Q: What surface of the target does the binder cover?

A: The target is an S24 family peptidase from Vibrio tasmaniensis, possibly just one domain of it. The 70-residue minibinder pairs its third strand with an exposed target strand and lays two helices over a largely hydrophobic patch beside it. All structures and outcomes here are computed predictions, untested by experiment.

Q: The target sequence is: MHKQYLSMNFFPITVDASITNFESPALDYAESNISIDELLIDDPNSMFFVRVSGDSMQGLRIFESDILVVNRKRLPEHLSIVVANYNGAFVVKRLNRHIPALVSIDYFGRESVVPITEDDTLQIEGVVTSTIRALVPEGFRL

The starting binder, the current lead until a candidate beats it, is: MRYVPRLEEESEGIYLLQIEVFDDDGRLLVILERRSKATEEKRERLARAVNEDPESLERIGSFLMAVASQ

Computed backbone of the complex, before any changes:
């Protein structure tokens, strides 16, 4: 399932204890004296998480089993990394707004360009703002 | 646990922010990575905030560990 695309198990991952802090008034932290968590954590009502399956986006440092932080309210721009439903499949790709196309970038930096045509169904679910990568082997205890 | 932020320029005006979480033995457990457009001034503000707000780093680190264990 991972030769040509990134395939994902697309379910929100909710971290209840942390969500209380995300529900704090983000507007109070929009000023220039922003703490680190405000730089990394957008409005919780705009955020969801997905787990990456596959290896087609390694050139943008997105690896198998990474968790993507996705903002559904951010407008996708040219070169945004997006989570999208493309012809019924959820994918993570870089958006080229000019062709237009969805772009994969492999470990060696090689691009694979899939043009979006009028016959395609594309729904951009959100813009990827961060990745979270666990490096601890299964079964490891802290 | 130890939480280490790192910020480096990946390309012109695009910065890669990393937060690395290490255990007490120095083993890297979790990495958060975020790309953003940022000026050098914003990069310096982030570095200062890291040094002056370790509780924010700890909150983010705990969040990262919880998410990664899902």
């Amino acid at each position: 399932m991972h030769k040509q695309y990134l395939s994902m198990n697309f379910f929100p991952i909710t971290v209840d204890a942390s969500i209380t802090n995300f529900e704090s008034p983000a507007l109070d932290y929009a000023e220039s004296n922003i703490s680190i968590d405000e730089l990394l954590i957008d409005d919780p009502n705009s955020m969801f998480f997905v787990r990456v399956s596959g290896d087609s986006m390694q050139g943008l440092r997105i690896f198998e089993s990474d968790i993507l932080v996705v903002n559904r309210k951010r407008l996708p721009e040219h070169l945004s990394i997006v989570v999208a439903n493309y012809n019924g499949a959820f994918v993570v790709k870089r958006l080229n707004r000019h062709i237009p196309a969805l772009v994969s970038i492999d470990y060696f930096g090689r691009e694979s360009v899939v043009p979006i045509t009028e016959d395609d169904t594309l729904q951009i679910e959100g813009v990827v703002t961060s990745t979270i990568r666990a490096l601890v082997p299964e079964g490891f205890r802290l | 646990m130890r939480y280490v932020p790192r910020l480096e320029e990946e390309s012109e005006g695009i910065y890669l922010l990393q937060i690395e979480v290490f255990d007490d033995d120095g083993r890297l457990l979790v990495i958060l990575e975020r790309r953003s457009k940022a000026t050098e001034e914003k990069r310096e503000r982030l570095a200062r905030a890291v040094n002056e707000d370790p509780e924010s780093l700890e909150r983010i680190g705990s969040f990262l560990m919880a998410v990664a264990s899902q």

Is p.Leu17Lys/p.Glu33Ala predicted to be neutral for binding?

A: No, it is predicted to be highly detrimental, and no reliable complex emerges. In the lead, binder Leu17 rests on target Leu40, while binder Glu33 forms salt bridges with target Arg61 and Arg133. Putting charge beside a leucine and removing an acid near arginines could each be costly.

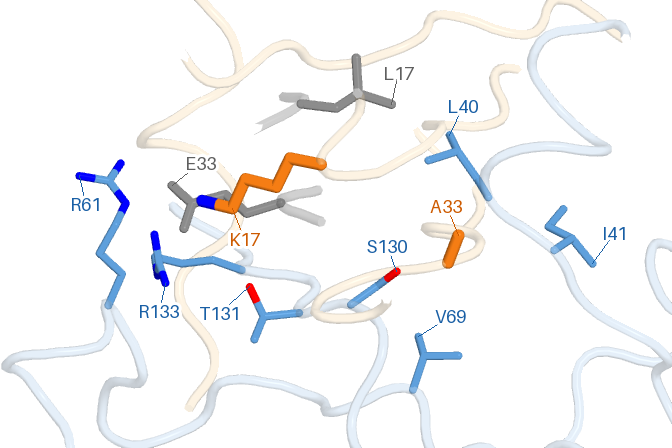
The p.Leu17Lys/p.Glu33Ala sites near target Leu40, Arg61 and Arg133, with old side chains gray, new ones orange and target residues blue. These views use one predicted model apiece and draw its polar contacts as dashes; a bond that most other predictions lack is treated as absent in the text.

Q: Does p.Leu17Met alone tend to improve or spoil modelled binding?

A: It tends to spoil it. Binder Met17 fails to keep leucine's contact with target Leu40, the binder shifts, and its salt bridges to target Arg133 and Asp37 disappear. Hydrophobicity alone seems insufficient here; leucine's branched shape may matter.

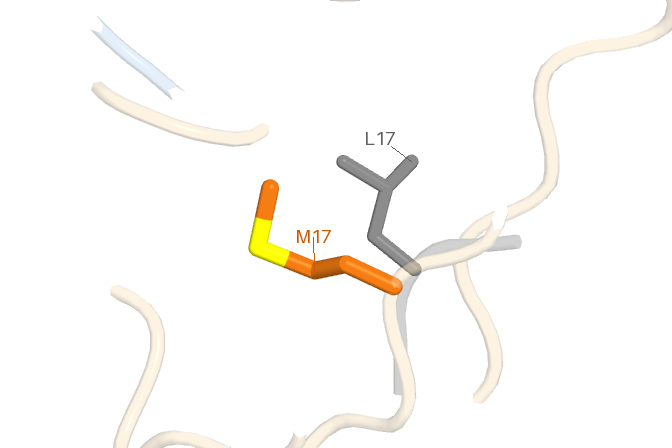
The p.Leu17Met site, with no target residue close enough to draw.

Q: After p.Phe63Arg/p.Leu64Pro/p.Val67Ser, is the binder expected to bind more or less avidly?

A: Much less avidly, it seems. In the lead's second helix, Phe63 touches target Phe22 and Phe49, Leu64 touches target Ile132, and Val67 touches target Ile67 and Ile132. None of the replacements holds a steady contact, and the binder moves. Polar groups suit this greasy surface poorly and proline disrupts helices, though the effects cannot be separated.

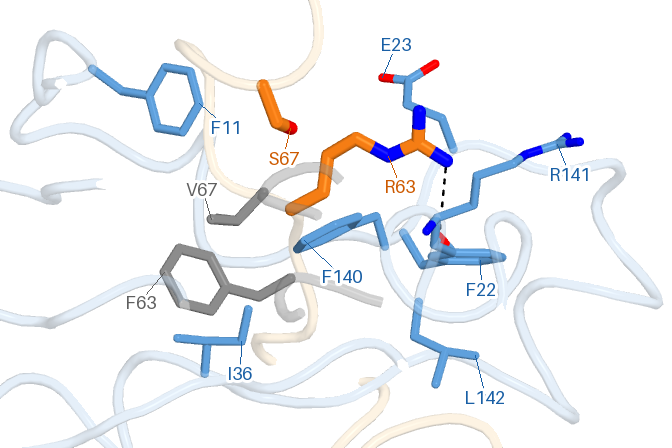
The p.Phe63Arg/p.Val67Ser sites, with target residues including Phe11, Phe22 and Phe140.

Q: Is p.Glu33Pro/p.Val50Met/p.Gln70Met likely to make the binder stickier?

A: No, it is predicted to be far less sticky, with no dependable placement on the target. Binder Glu33 shares backbone hydrogen bonding with target Thr131, and proline lacks both its charge and its amide hydrogen. The other substitutions alter binder Val50, against target Ile36, and Gln70, against target Ile13, so they may contribute too.

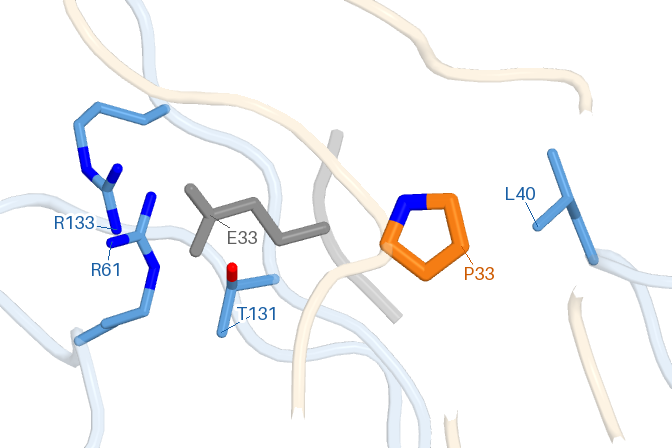
The p.Glu33Pro site beside target Arg61, Thr131 and Arg133.

Q: Is p.Val30Gln/p.Glu33Leu a neutral change in the predictions?

A: No, it is predicted to be very harmful, again leaving the binder's position uncertain. Binder Val30 only grazes target residues 132 to 134. Leucine at binder position 33 could keep the strand pairing but offers the target arginines no charge. That loss is a plausible cause, although this candidate does not isolate it.

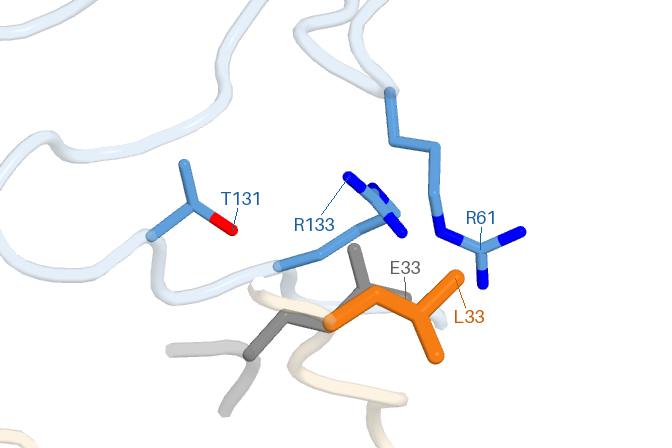
The p.Glu33Leu site with target Arg61, Thr131 and Arg133.

Q: Does p.Leu32Tyr/p.Ser56Tyr tend to help or hurt predicted binding?

A: It tends to help, and this candidate becomes the current lead. Binder Tyr32 keeps leucine's contact with target Leu40 and trades Ile132 for packing and a hydrogen bond at Ser130. Binder Tyr56 gives up serine's hydrogen bonds to target Asp37 to lie against Ile36 and Leu40. Broader hydrophobic coverage may outweigh the salt bridges lost to target Arg133 and Asp37, but neither tyrosine can be credited alone.

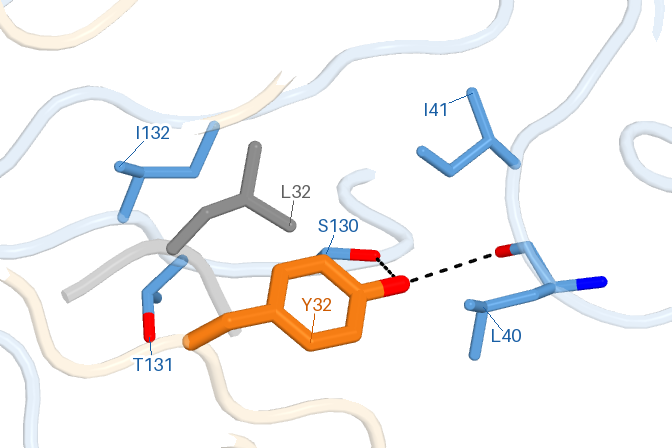
The p.Leu32Tyr site among target Leu40, Ser130 and Ile132.

Q: After p.Arg34Asn, is modelled binding more or less avid?

A: Apparently neither, so the lead stays. Binder Arg34 touches target Leu40 and Thr129, hydrogen bonds to the Leu40 backbone and pairs with Asp42, but also sits near the positive Arg74. Asparagine touches only target Ser130. The binder shifts and its Lys42 takes over the Asp42 salt bridge, which, with less repulsion, may offset the losses.

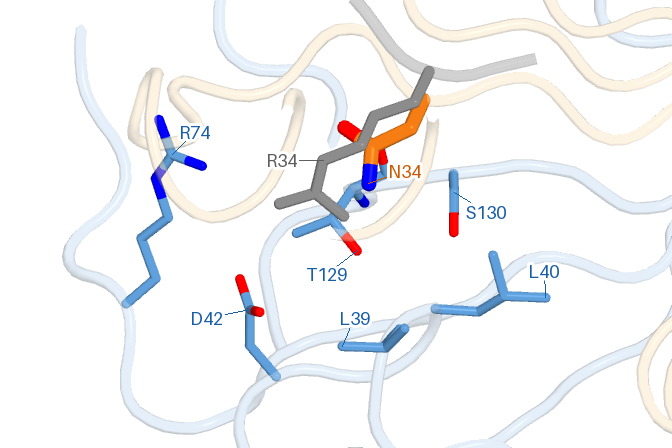
The p.Arg34Asn site near target Leu40, Asp42, Arg74 and Ser130.

Q: Is p.Arg59His expected to make the binder stickier?

A: No, likely less sticky. Arg59, in the binder's second helix, just brushes target Ile34 and Ile36, and histidine makes no lasting contact. Binder Arg34 also loses target Thr129, and binder Tyr56 loses target Ile36, so the cost may be indirect.

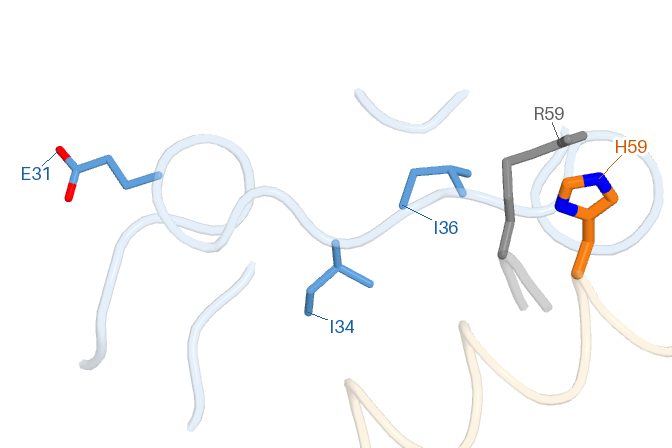
The p.Arg59His site near target Glu31, Ile34 and Ile36.

Q: Is p.Leu16Phe neutral as far as predicted binding goes?

A: No, it is predicted to be beneficial, and it is carried into the current lead. Neither leucine nor phenylalanine at this position in the binder's second strand touches the target consistently. The binder settles differently, but the contacts do not explain the gain.

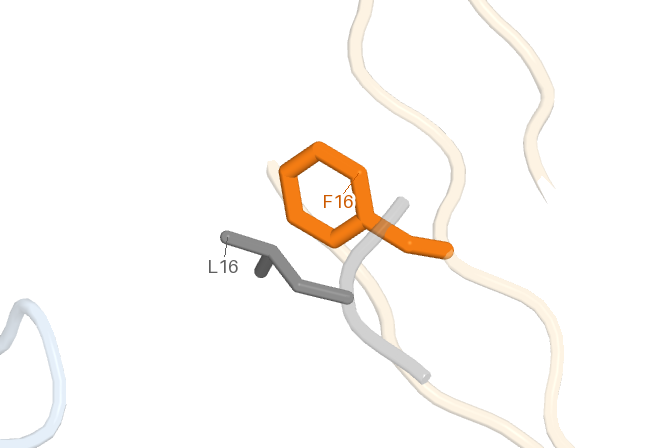
The p.Leu16Phe site, with no target residue near enough to show.

Q: Does p.Val30Ala/p.Lys42Arg/p.Leu64Ile tend to improve or spoil computed binding?

A: It tends to improve it, and all three join the current lead. In the binder's first helix, Lys42 simply leans on target Glu38, whereas Arg42 forms a salt bridge with it, hydrogen bonds to its backbone and touches Leu39. Binder Ala30 stays peripheral, and Ile64 has less contact with target Ile132 than leucine had. As the binder shifts, its Phe16 reaches target Arg61 and its Phe63 reaches target Met47. Arginine's branched, charged tip offers an appealing explanation, but the substitutions are only seen together.

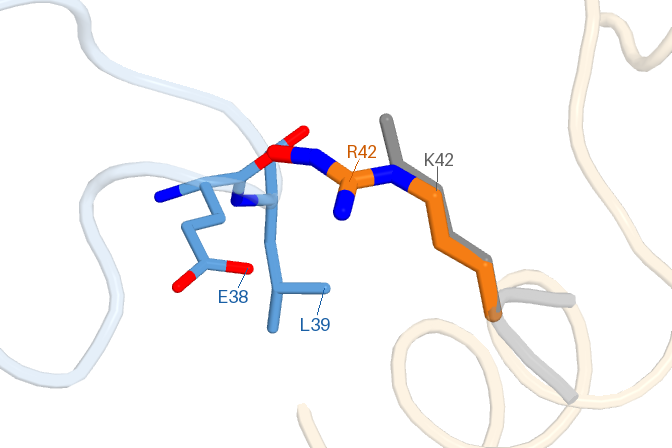
The p.Lys42Arg site beside target Glu38 and Leu39.

Q: After p.Glu33Lys, is the binder predicted to bind more or less avidly?

A: Less avidly, it seems. Binder Lys33 retains the backbone pairing with target Thr131, but loses the salt bridge to target Arg61 and puts positive charge near Arg133. This single substitution supports the inference that the acid itself matters.

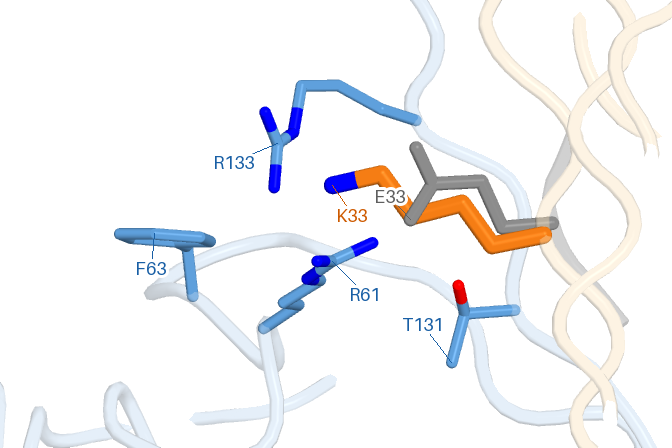
The p.Glu33Lys site with target Arg61, Thr131 and Arg133.

Q: Is p.Ile60Pro likely to make the binder stickier?

A: No, it is expected to be far less sticky, with no credible docked arrangement. Binder Ile60 sits against target Leu40 and Ile41. Proline probably both removes that packing and distorts the second helix.

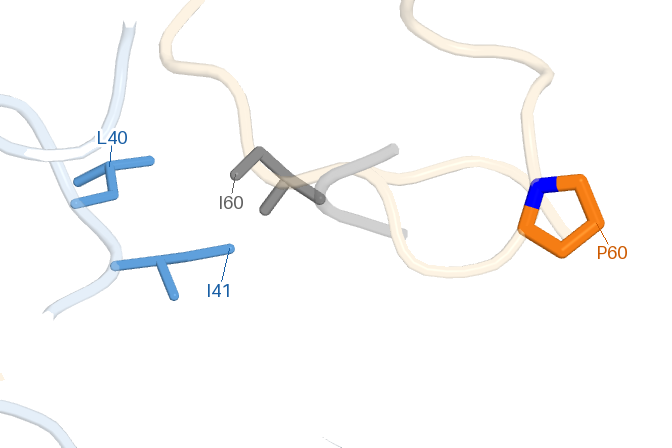
The p.Ile60Pro site next to target Leu40 and Ile41.

Q: Is p.Leu28Glu/p.Leu29Arg neutral for modelled binding?

A: Yes, about neutral, and it is not kept. Binder Glu28, in a loop, touches target Leu135 as leucine does, and binder Arg29 preserves the backbone hydrogen bonding to that residue. Main-chain pairing needs no particular side chain, which may explain the tolerance.

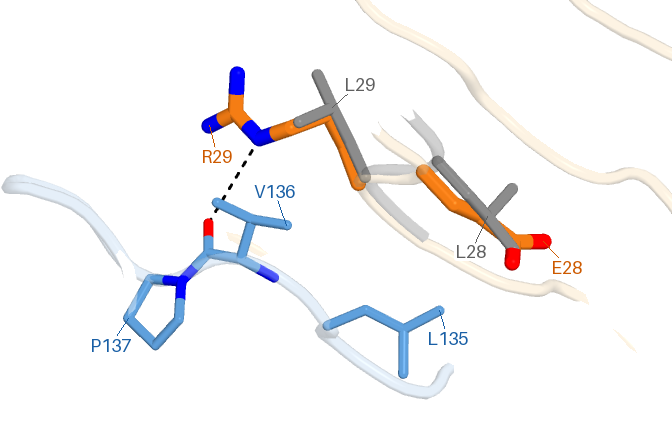
The p.Leu28Glu/p.Leu29Arg sites by target Leu135, Val136 and Pro137.

Q: Does p.Leu28Ile tend to improve or spoil predicted binding?

A: It seems to do neither, leaving the lead unchanged. Isoleucine keeps the binder's contact with target Leu135. Since glutamate does too, this position appears undemanding.

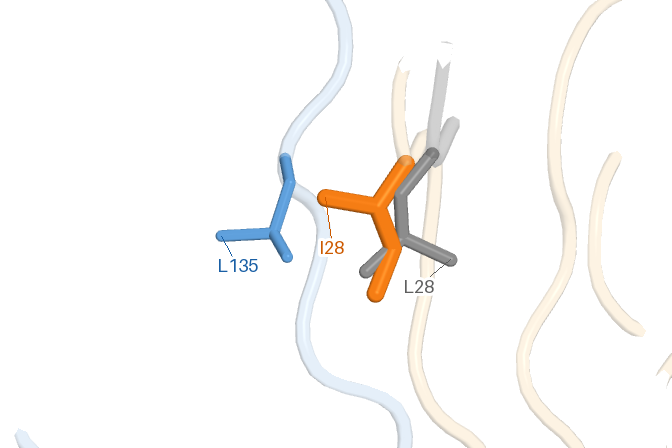
The p.Leu28Ile site against target Leu135.

Q: After p.Tyr32Phe, is computed binding more or less avid?

A: Binding looks unchanged, and tyrosine stays. Either ring at binder position 32 lies against target Ser130 and Ile132. Tyrosine's earlier hydrogen bond to Ser130 is already absent in the current lead, so its hydroxyl appears dispensable here.

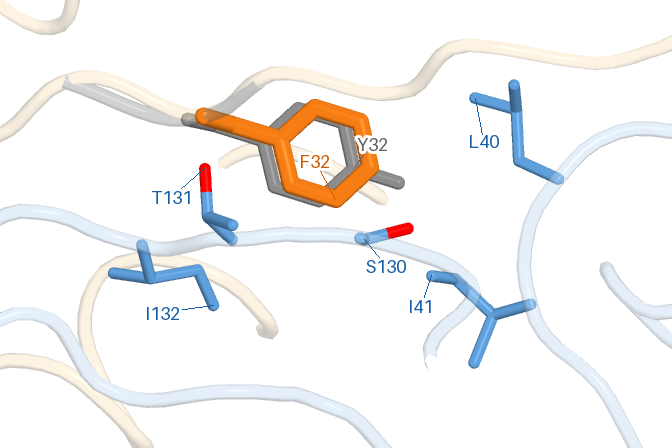
The p.Tyr32Phe site among target Leu40, Ser130 and Ile132.

Q: Is p.Leu17Trp predicted to make the binder stickier?

A: No, likely less sticky. Binder Trp17 still touches target Leu40, and new polar contacts appear elsewhere, but binder Arg34 loses its packing on target Ser130, and binder Ala68 loses target Ala134. The bulky ring may disturb the fit; as with methionine, leucine's shape seems preferable.

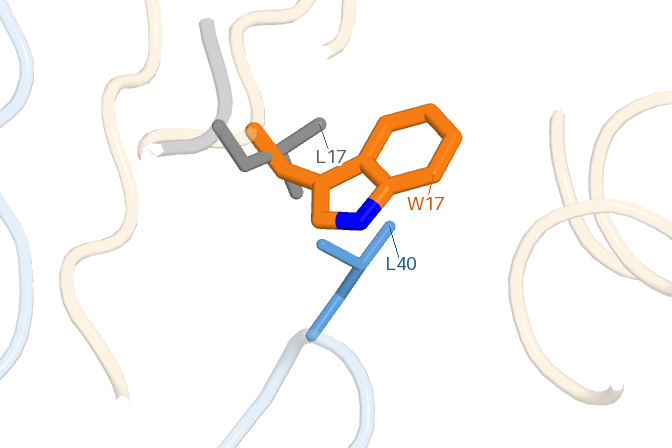
The p.Leu17Trp site beside target Leu40.

Q: Is p.Ser62Phe a neutral change for predicted binding?

A: No, it is predicted to be severely detrimental, yielding no trustworthy complex. Ser62, in the binder's second helix, lies against target Tyr29, and there may be too little room for a phenyl ring.

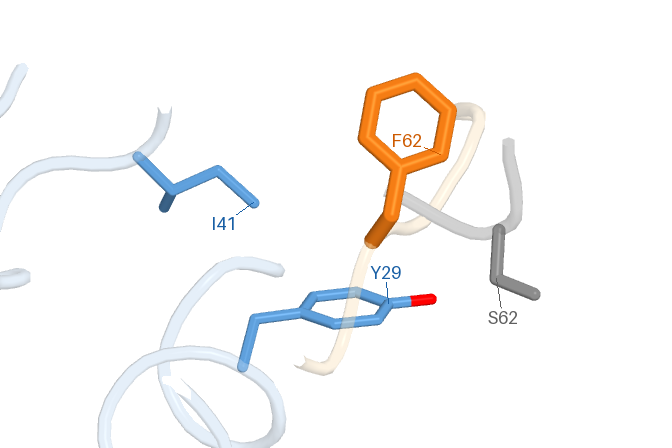
The p.Ser62Phe site near target Tyr29 and Ile41.

Q: Which design comes out best overall?

A: The one carrying p.Leu16Phe/p.Val30Ala/p.Leu32Tyr/p.Lys42Arg/p.Ser56Tyr/p.Leu64Ile. It is predicted to bind far better than the start, with a confidently modelled interface. Its sequence is: MRYVPRLEEESEGIYFLQIEVFDDDGRLLAIYERRSKATEERRERLARAVNEDPEYLERIGSFIMAVASQ

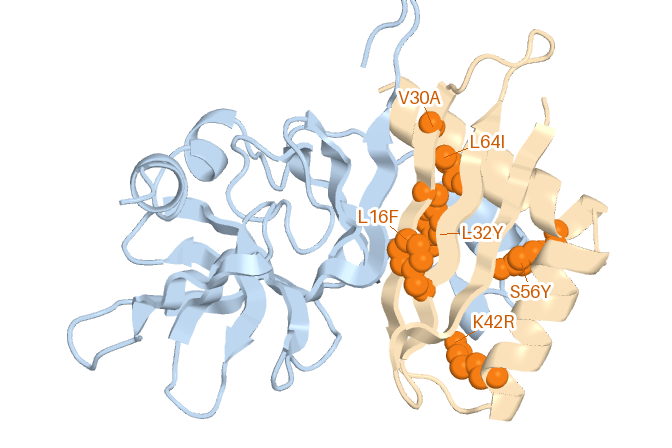
The final complex, with the target pale blue, the binder pale orange and side chains that differ from the start as orange spheres.

Q: What does this target want from a binder?

A: The predictions favor a strand whose backbone pairs, through binder positions 29, 31 and 33, with target Leu135, Arg133 and Thr131, flanked by hydrophobic packing. Binder Leu17, Tyr56 and Ile60 cover target Leu40, binder Phe63 and Val67 cover the patch around target Phe49, and either tyrosine or phenylalanine at binder position 32 suits target Ser130 and Ile132.

They also favor an acid at binder position 33 facing target Arg61, arginine at 59 and phenylalanine at 16. Binder Arg42 complements target Glu38, though its benefit, like that of Tyr56, is seen only in combination. Binder positions 28, 29 and 34 tolerate the replacements tried.

The predictions argue against proline in the paired strand or second helix, polar residues on that helix's hydrophobic face, positive charge at binder position 33, replacing binder Leu17, and bulk at binder position 62, where a small side chain fits against target Tyr29.